Editing a nanobody against a Stentor coeruleus ubiquitin-like domain-containing protein

Target sequence (possibly one domain of the protein): MEIRIQPSEYFMSDPFTISVPYTETLENTFYTITLTLNNYQVKEMNLFYKGRKLGPMNAKLNTFGLSDGETVELRKASSSCCVLI

Starting nanobody, numbered sequentially along the chain: QVQLVESGGGLVQAGGSLRLSCVVSGSTFDLYAHGWYRQAPGKQRELVAAINDDKVVAYVDSVKGRFTISKDNAKKTVYLQMNSLKPEDTADYFCNLKREGNPNIKVWGQGTQVTVSS

The predicted pose of the binder on its target:
């Protein structure tokens, strides 16, 4: 499954496409993004699909209605204080 | 100690092709994710493509469909096949590796220059 990542300006990256298993979890999707972007950690990241923040971390991407070729937004985590990763 | 050596850069006309190689020496090639990145003058190093295990995990949109990342585990080498090259692809190209499970552990090569003339 290919998912297009649209980063906010904080991440200073052009849009990119990741390839993940169809049954991939949100947690491992963030992990793939950290292997792709060099200077950012999972705790700095939120993913949004159709304006809705994706969660919890153990949920599979296919439970959010994501399919091949969909675009998700990568936004800076809005609540960085006292957030556990 | 892990070391990376890039090769295959050079001068090529727009529309041409180049194949970059990144030879990894040292211990555990298979425990790492690998990537190609590029840096044009005055810009930050940016993603081009990434591969984890034997699966491609990312391409930047500007190269998708034109560039192909691959690896040869027996030769401990990561490749970037660059087709349909454009002047905007001109940059220093760097390979890296990152430890799966700890992406803060990363090693960079010294780079290979690609220049695409119009």
């Amino acid at each position: 499954m290919e998912i297009r990542i649209q980063p906010s300006e904080y991440f200073m990256s052009d849009p990119f496409t990741i390839s993940v298993p169809y049954t991939e979890t949100l947690e491992n999707t963030f992990y793939t993004i950290t292997l792709t972007l060099n200077n950012y950690q999972v705790k700095e990241m939120n993913l949004f699909y159709k304006g809705r923040k994706l969660g919890p971390m153990n949920a599979k991407l296919n439970t959010f209605g994501l399919s091949d070729g969909e675009t998700v937004e990568l936004r800076k985590a809005s609540s960085s204080c006292c957030v556990l990763i | 100690q892990v070391q990376l050596v890039e090769s295959g850069g050079g001068l090529v006309q727009a529309g041409g092709s180049l194949r970059l190689s990144c030879v990894v020496s040292g211990s555990t090639f298979d425990l790492y994710a690998h990537g190609w990145y590029r840096q044009a003058p005055g810009k930050q190093r940016e993603l081009v493509a990434a591969i984890n295990d034997d699966k491609v995990v990312a391409y930047v949109d500007s190269v998708k469909g034109r560039f192909t990342i691959s690896k040869d585990n027996a030769k401990k080498t990561v490749y970037l096949q660059m087709n349909s090259l454009k002047p905007e692809d001109t940059a220093d190209y760097f390979c890296n590796l990152k430890r799966e499970g700890n992406p803060n552990i990363k090693v960079w090569g010294q780079g290979t220059q690609v220049t695409v003339s119009s």

Every structure and every effect on binding described here is a computed prediction rather than a measurement.

Round 1. The binder's CDR3 receives tryptophan in place of Lys98, isoleucine in place of Glu100 and methionine in place of Gly101. The short version: likely much worse binding. Lys98 originally hydrogen-bonds to the target's Asn38 and Leu35 backbone, while Glu100 grazes target Tyr31 and the Gly101 backbone bonds to it. The variant has no reliable pose. Tryptophan may be unable to replace lysine's bonds, though any of the edits could be responsible. The starting design remains the running best.

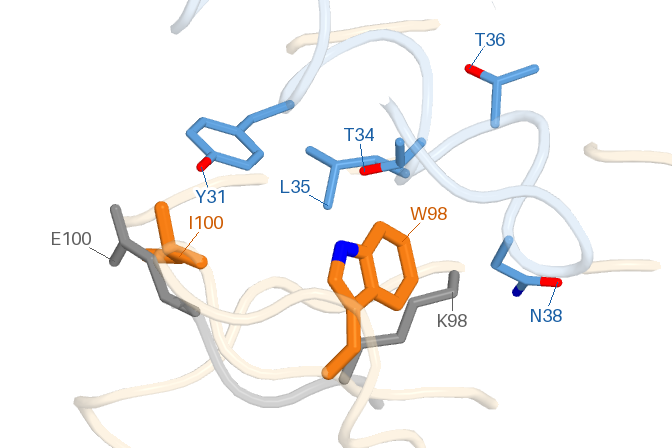
Tryptophan at 98 and isoleucine at 100 near target Tyr31, Leu35 and Asn38, with old side chains gray, new ones orange and target residues blue. In every panel, a dashed line is a polar contact in that particular model; a bond that most other predictions lack is treated as absent in the text.

Round 2. With aspartate in place of Lys55 in CDR2, the variant's engagement with the target likely fades sharply. Lys55 has no stable target contact, yet reversing its charge leaves the pose uncertain. The contacts do not explain this, and lysine stays.

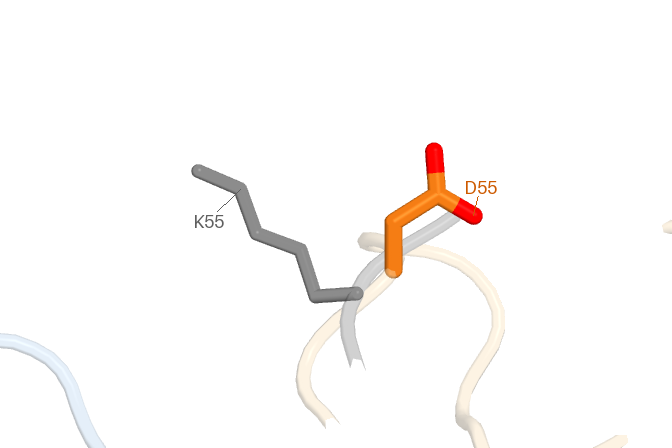
Aspartate at 55, overlaid on the earlier pose, with no target residue close enough to draw.

Round 3. The outcome of glycine in place of Asn96 is a predicted loss of binding. This CDR3 asparagine hydrogen-bonds to target Asn38, and the variant cannot be placed with confidence. Glycine removes the amide and adds flexibility, either of which may cost binding. Asn96 is retained.

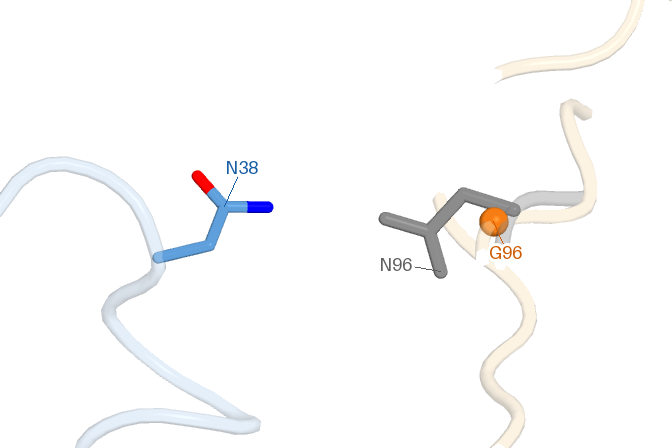
Glycine at 96 beside target Asn38.

Round 4. The edits are leucine in place of His34, serine in place of Asp53 and threonine in place of Lys106. In short, binding is likely much worse, and all are discarded. Only Lys106 has a steady target contact, a hydrogen bond to the Asn38 backbone. Threonine may be too short to reach it, but no dependable pose shows this.

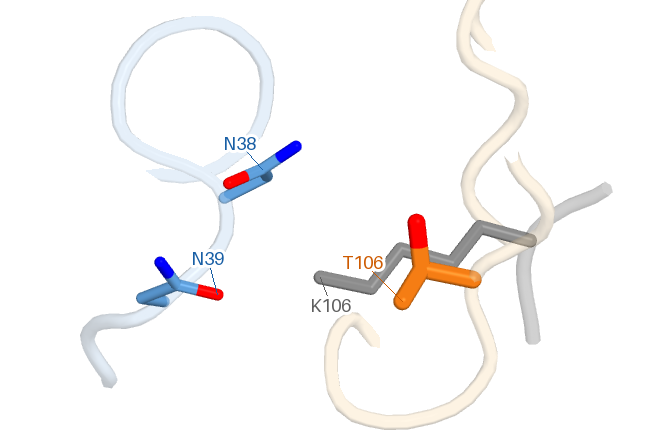
Threonine at 106 near target Asn38 and Asn39.

Round 5. With leucine in place of Ala58, leucine in place of Gly101 and glycine in place of Asn104, engagement likely falls steeply. Ala58 rests against target Ile18 and Thr36, Gly101 bonds to target Tyr31, and Asn104 only brushes target Gln41. The variant's placement is uncertain. Leucine could crowd the space at 58 or distort the loop at 101, and the running best stands.

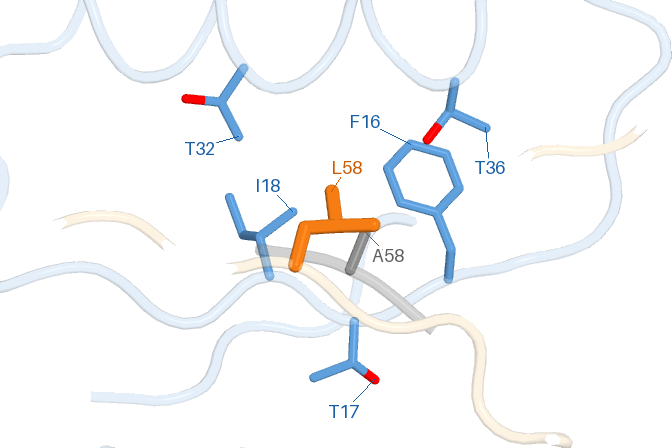
Leucine at 58 among target Phe16, Ile18 and Thr36.

Round 6. The outcome of leucine in place of Ala50, valine in place of Ala58 and arginine in place of Asn104 is a large predicted gain in binding. Ala50 scarcely reaches target Thr36, whereas Leu50 packs against Leu35 on the target's helix. Val58 trades alanine's contact with target Thr36 for one with Phe16 and keeps Ile18. Arg104 still only brushes target Gln41. Elsewhere, binder Pro103 gains contact with target Leu35, and binder Trp108 loses target Asn38. Fuller burial of hydrophobic surface is the plausible cause, although no edit is isolated. This becomes the running best.

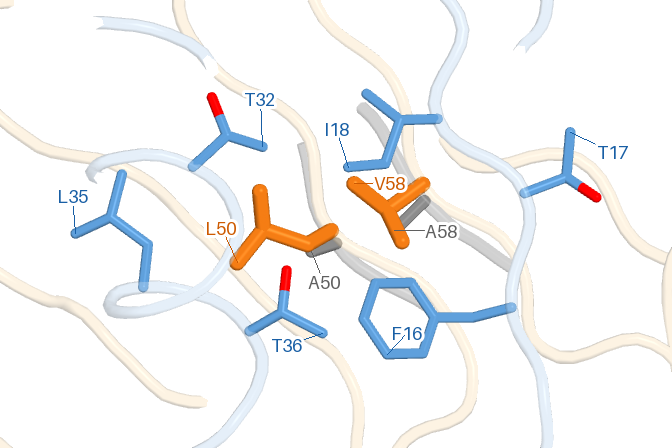
Leucine at 50 and valine at 58 with target Phe16, Ile18, Leu35 and Thr36.

Round 7. The short version for isoleucine in place of Val58: likely much worse binding. Valine fits against Phe16 and Ile18 on the target's strand, but one extra methylene leaves no trustworthy pose. Both side chains are hydrophobic and beta-branched, which suggests a strict size limit. Valine stays.

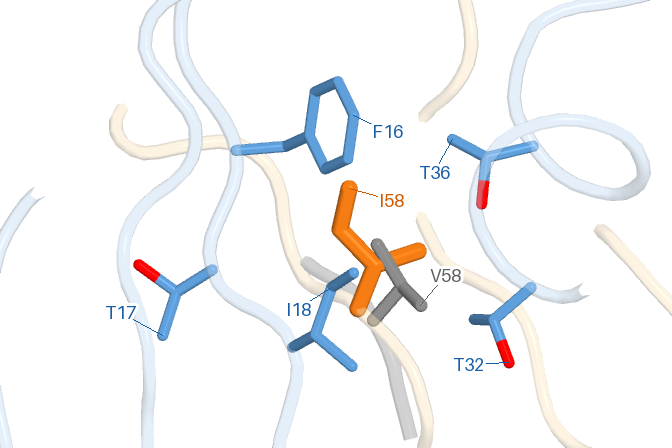
Isoleucine at 58, overlaid on the earlier pose, near target Phe16, Ile18 and Thr36.

Round 8. With aspartate in place of Leu50, isoleucine in place of Val57 and leucine in place of Val58, engagement likely fades sharply. Val57 pairs with target Ser19 through its backbone, which isoleucine could in principle also do. The likelier problems are a charge against hydrophobic target Leu35 and excess bulk at 58. No firm pose confirms either, and nothing is kept.

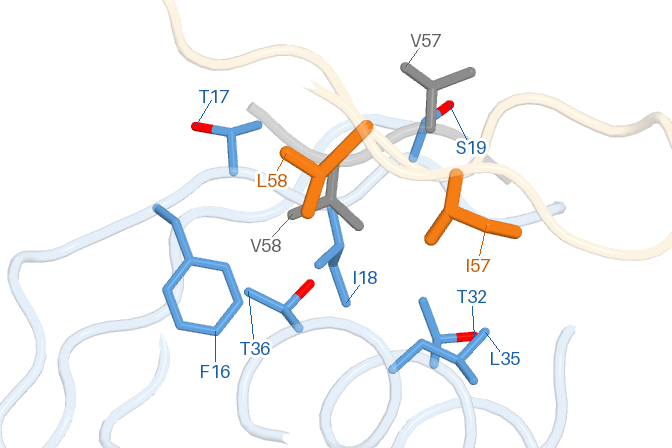
Isoleucine at 57 and leucine at 58 near target Phe16, Ile18 and Ser19.

Round 9. The outcome of leucine in place of Val56, methionine in place of Val58 and isoleucine in place of Arg104 is a large predicted loss. Val56 lies against target Val20 and Thr32, while Arg104 contributes little contact. The new pose is unresolved and the blame cannot be assigned, but methionine again exceeds valine's size at 58. The running best is unchanged.

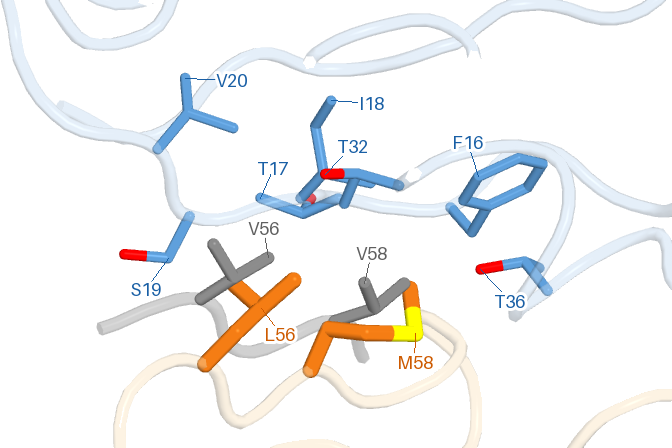
Leucine at 56 and methionine at 58 near target Phe16, Ile18, Val20 and Thr32.

Round 10. The binder takes glycine in place of Ala33, threonine in place of Val57 and serine in place of Lys106. In brief, binding is likely worse. Thr57 preserves the backbone bond to target Ser19. However, Gly33 gives up alanine's packing on target Leu35, and Ser106 loses lysine's by now faint contact with target Asn38 and Asn39. Binder Tyr37 and Leu47 also stop packing against target Asn38 and Phe16, respectively. The smaller side chains may loosen the interface, and the edits are dropped.

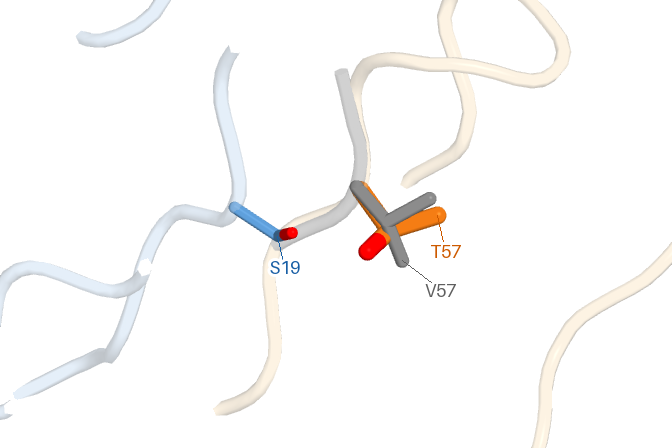
Threonine at 57 beside target Ser19.

Round 11. With tyrosine in place of Leu50, lysine in place of Tyr59 and glutamine in place of Arg99, engagement likely weakens greatly. Tyr59 pairs backbone to backbone with target Thr17, and Arg99 has no lasting contact. The variant finds no convincing pose and is set aside. A rigid ring at 50 may fit target Leu35 poorly, or lysine may support the binder's strand less well.

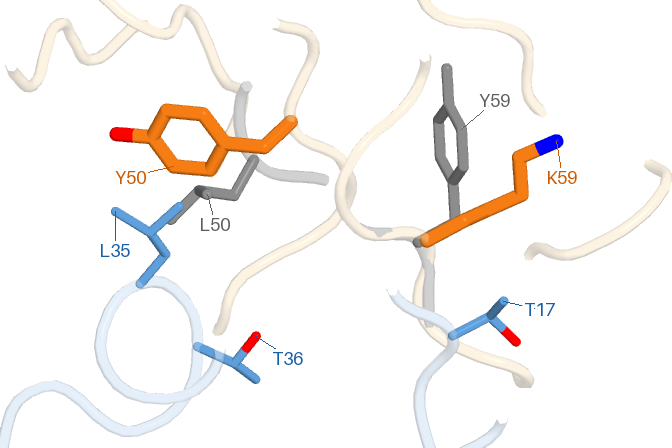
Tyrosine at 50 and lysine at 59 near target Thr17, Leu35 and Thr36.

Round 12. The outcome of alanine in place of Tyr59, isoleucine in place of Arg99 and glutamine in place of Arg104 is a large predicted loss, with no reliable pose. Alanine could still bond to the target Thr17 backbone, and neither arginine makes substantial contact, so the contacts offer little explanation. All three originals remain.

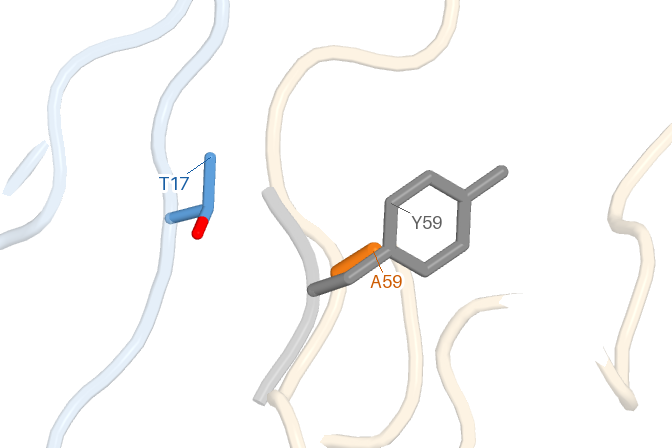
Alanine at 59 beside target Thr17.

Round 13. The edits are alanine in place of Leu50, isoleucine in place of Val56 and aspartate in place of Lys106. The short version: likely much worse binding. The pose is uncertain, but alanine presumably surrenders leucine's packing on target Leu35. The other edits enlarge a side chain beside target Val20 and reverse a charge near target Asn38. Their effects cannot be separated here, and the running best holds.

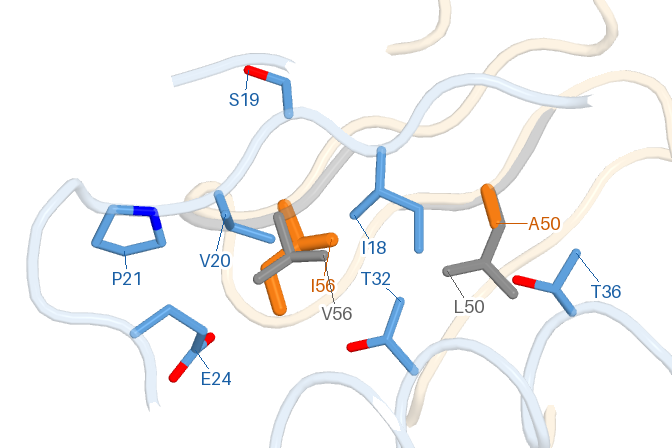
Alanine at 50 and isoleucine at 56, overlaid on the earlier pose, near target Val20, Thr32 and Thr36.

Round 14. With methionine in place of Tyr32, threonine in place of Asn52 and tyrosine in place of Asn102, engagement likely intensifies. Binder positions 32 and 102 have no steady target contact before or after, and 52 only grazes target Leu35 in both designs. Binder Pro103 even loses its packing on that leucine. The contacts do not account for the gain, but all three edits enter the running best.

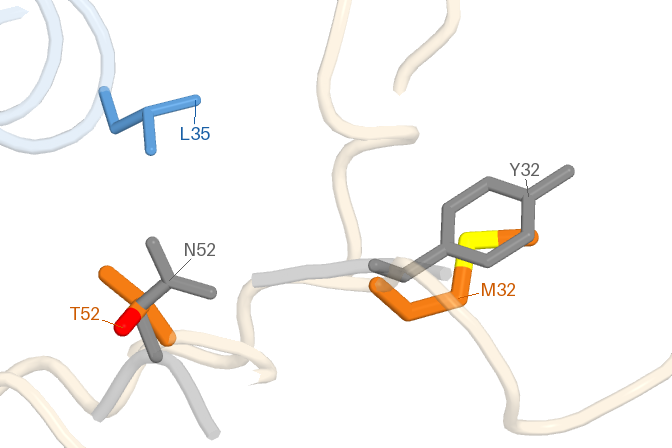
Methionine at 32 and threonine at 52 near target Leu35.

Round 15. The outcome of isoleucine in place of Val56, now alone, is a predicted gain in binding. In the running best, valine only skims the target around Ile18, Val20, Glu24 and Thr32, and isoleucine does much the same. Farther away, binder Lys106 regains its hydrogen bond to the target Asn38 backbone, perhaps through a small shift in seating. Isoleucine is carried forward, and its success suggests that the other edits caused the loss in round 13.

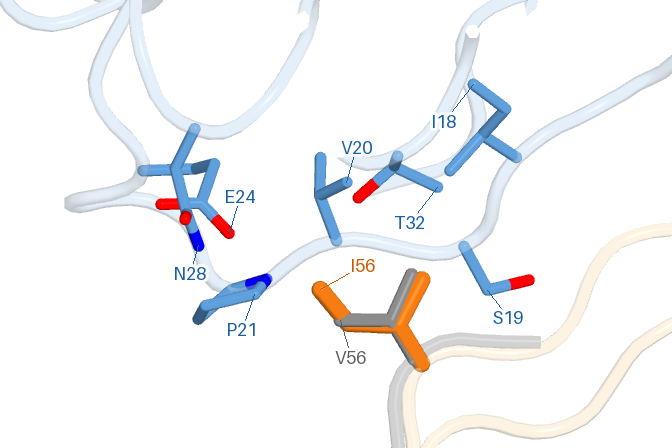
Isoleucine at 56 near target Ile18, Val20, Glu24 and Thr32.

Round 16. The binder receives proline in place of Ala33, leucine in place of Ile56 and proline in place of Tyr59. In short, binding is likely much worse, and none is kept. No dependable pose emerges. Proline lacks a backbone NH and suits strands poorly, so it could disrupt the pairing of 59 with target Thr17. Proline beside target Leu35 or the altered branching at 56 may also contribute.

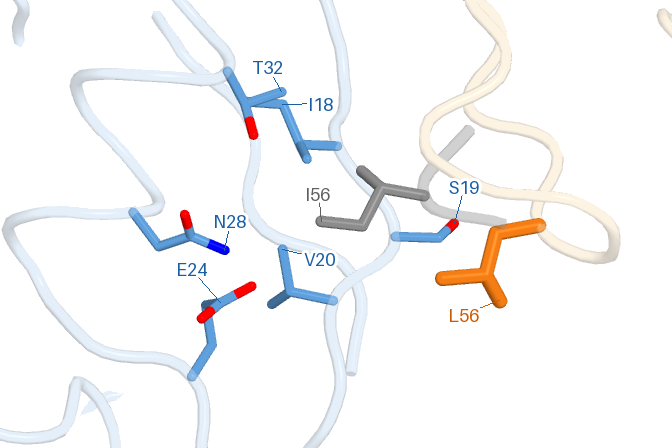
Leucine at 56, overlaid on the earlier pose, near target Ile18, Val20 and Thr32.

Round 17. With glutamate in place of Lys98, engagement likely fades sharply. Glutamate still packs against target Leu35 but loses lysine's hydrogen bonds to that residue's backbone and to target Asn38. Nearby, binder Tyr37 loses its packing on Asn38, and binder Lys106 its bond there. New contacts from binder Ile56 to target Val20 and binder Asp61 to target Thr17 do not compensate. The carbonyl oxygens at the end of the target's helix probably favor a positive hydrogen-bond donor, so lysine stays.

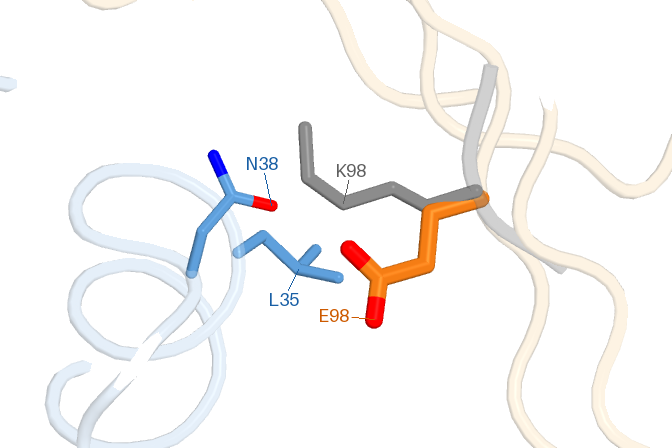
Glutamate at 98 beside target Leu35 and Asn38.

Round 18. The outcome of valine in place of Ala33 is a large predicted loss of binding. Both residues pack against target Leu35 from CDR1, so the contacts alone do not explain it. Valine's two extra methyl groups may crowd a site that alanine already fills. Alanine is retained.

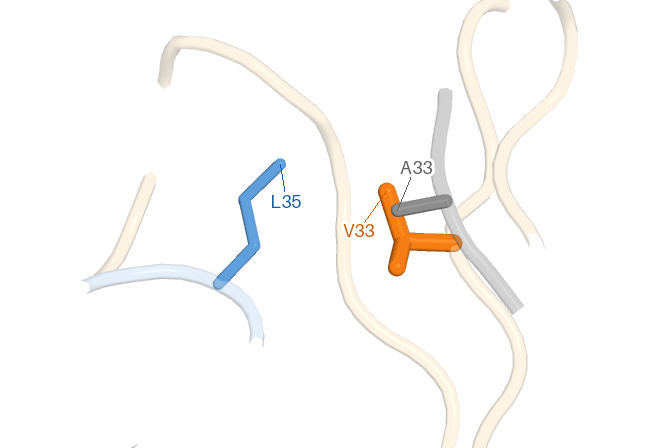
Valine at 33 beside target Leu35.

Round 19. The edits are histidine in place of Leu50, phenylalanine in place of Tyr59 and glutamine in place of Glu100. The short version: likely much worse binding, with no trustworthy pose. Histidine puts a polar ring where leucine meets target Leu35, a plausible liability. The lost hydroxyl at 59, or the lost charge at 100, which now packs on target Tyr31, could also matter. The edits are discarded.

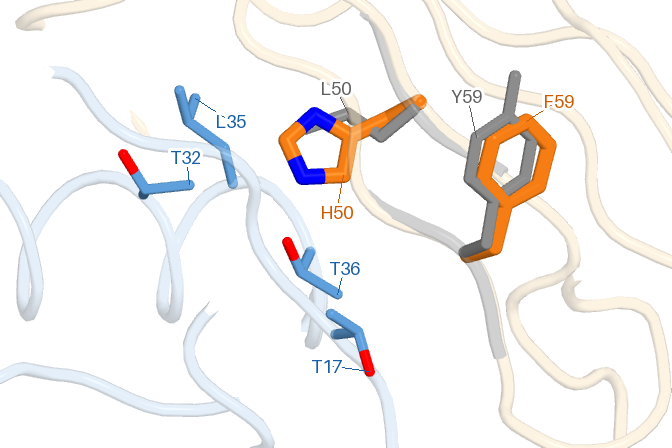
Histidine at 50 and phenylalanine at 59, overlaid on the earlier pose, near target Thr17 and Leu35.

The best design overall comes from round 15 and carries Met32, Leu50, Thr52, Ile56, Val58, Tyr102 and Arg104. It has a confidently modelled interface and is predicted to bind far better than the starting nanobody.

Final sequence: QVQLVESGGGLVQAGGSLRLSCVVSGSTFDLMAHGWYRQAPGKQRELVALITDDKIVVYVDSVKGRFTISKDNAKKTVYLQMNSLKPEDTADYFCNLKREGYPRIKVWGQGTQVTVSS

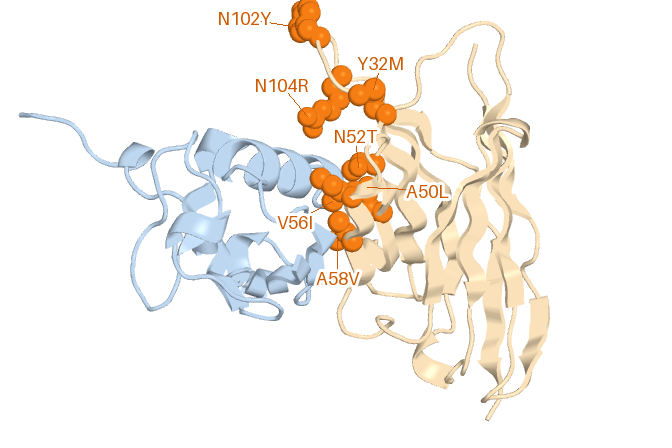
The final complex, with the target pale blue, the binder pale orange and side chains that differ from the start as orange spheres.

The predictions favor closely sized hydrophobic side chains against this target's helix and strand: binder Ala33 and Leu50 against target Leu35, and Val58 against target Phe16 and Ile18. Isoleucine is preferred to valine at the peripheral binder position 56. Backbone pairing of binder residues 57 and 59 with target Ser19 and Thr17 aligns the chains, flanked by salt bridges from binder Asp61 to target Arg4 and binder Lys64 to target Glu2, neither of which was edited. Around target Asn38, the predictions favor hydrogen-bond donors, especially binder Lys98, supported by Tyr37 and Lys106.

They disfavor anything larger than valine at binder position 58, valine at 33, glycine at 96 and a negative charge at 55 or 98. Every replacement of Leu50 or Tyr59 also lowers predicted binding, although each comes with other edits, so the case for preserving those two is less direct.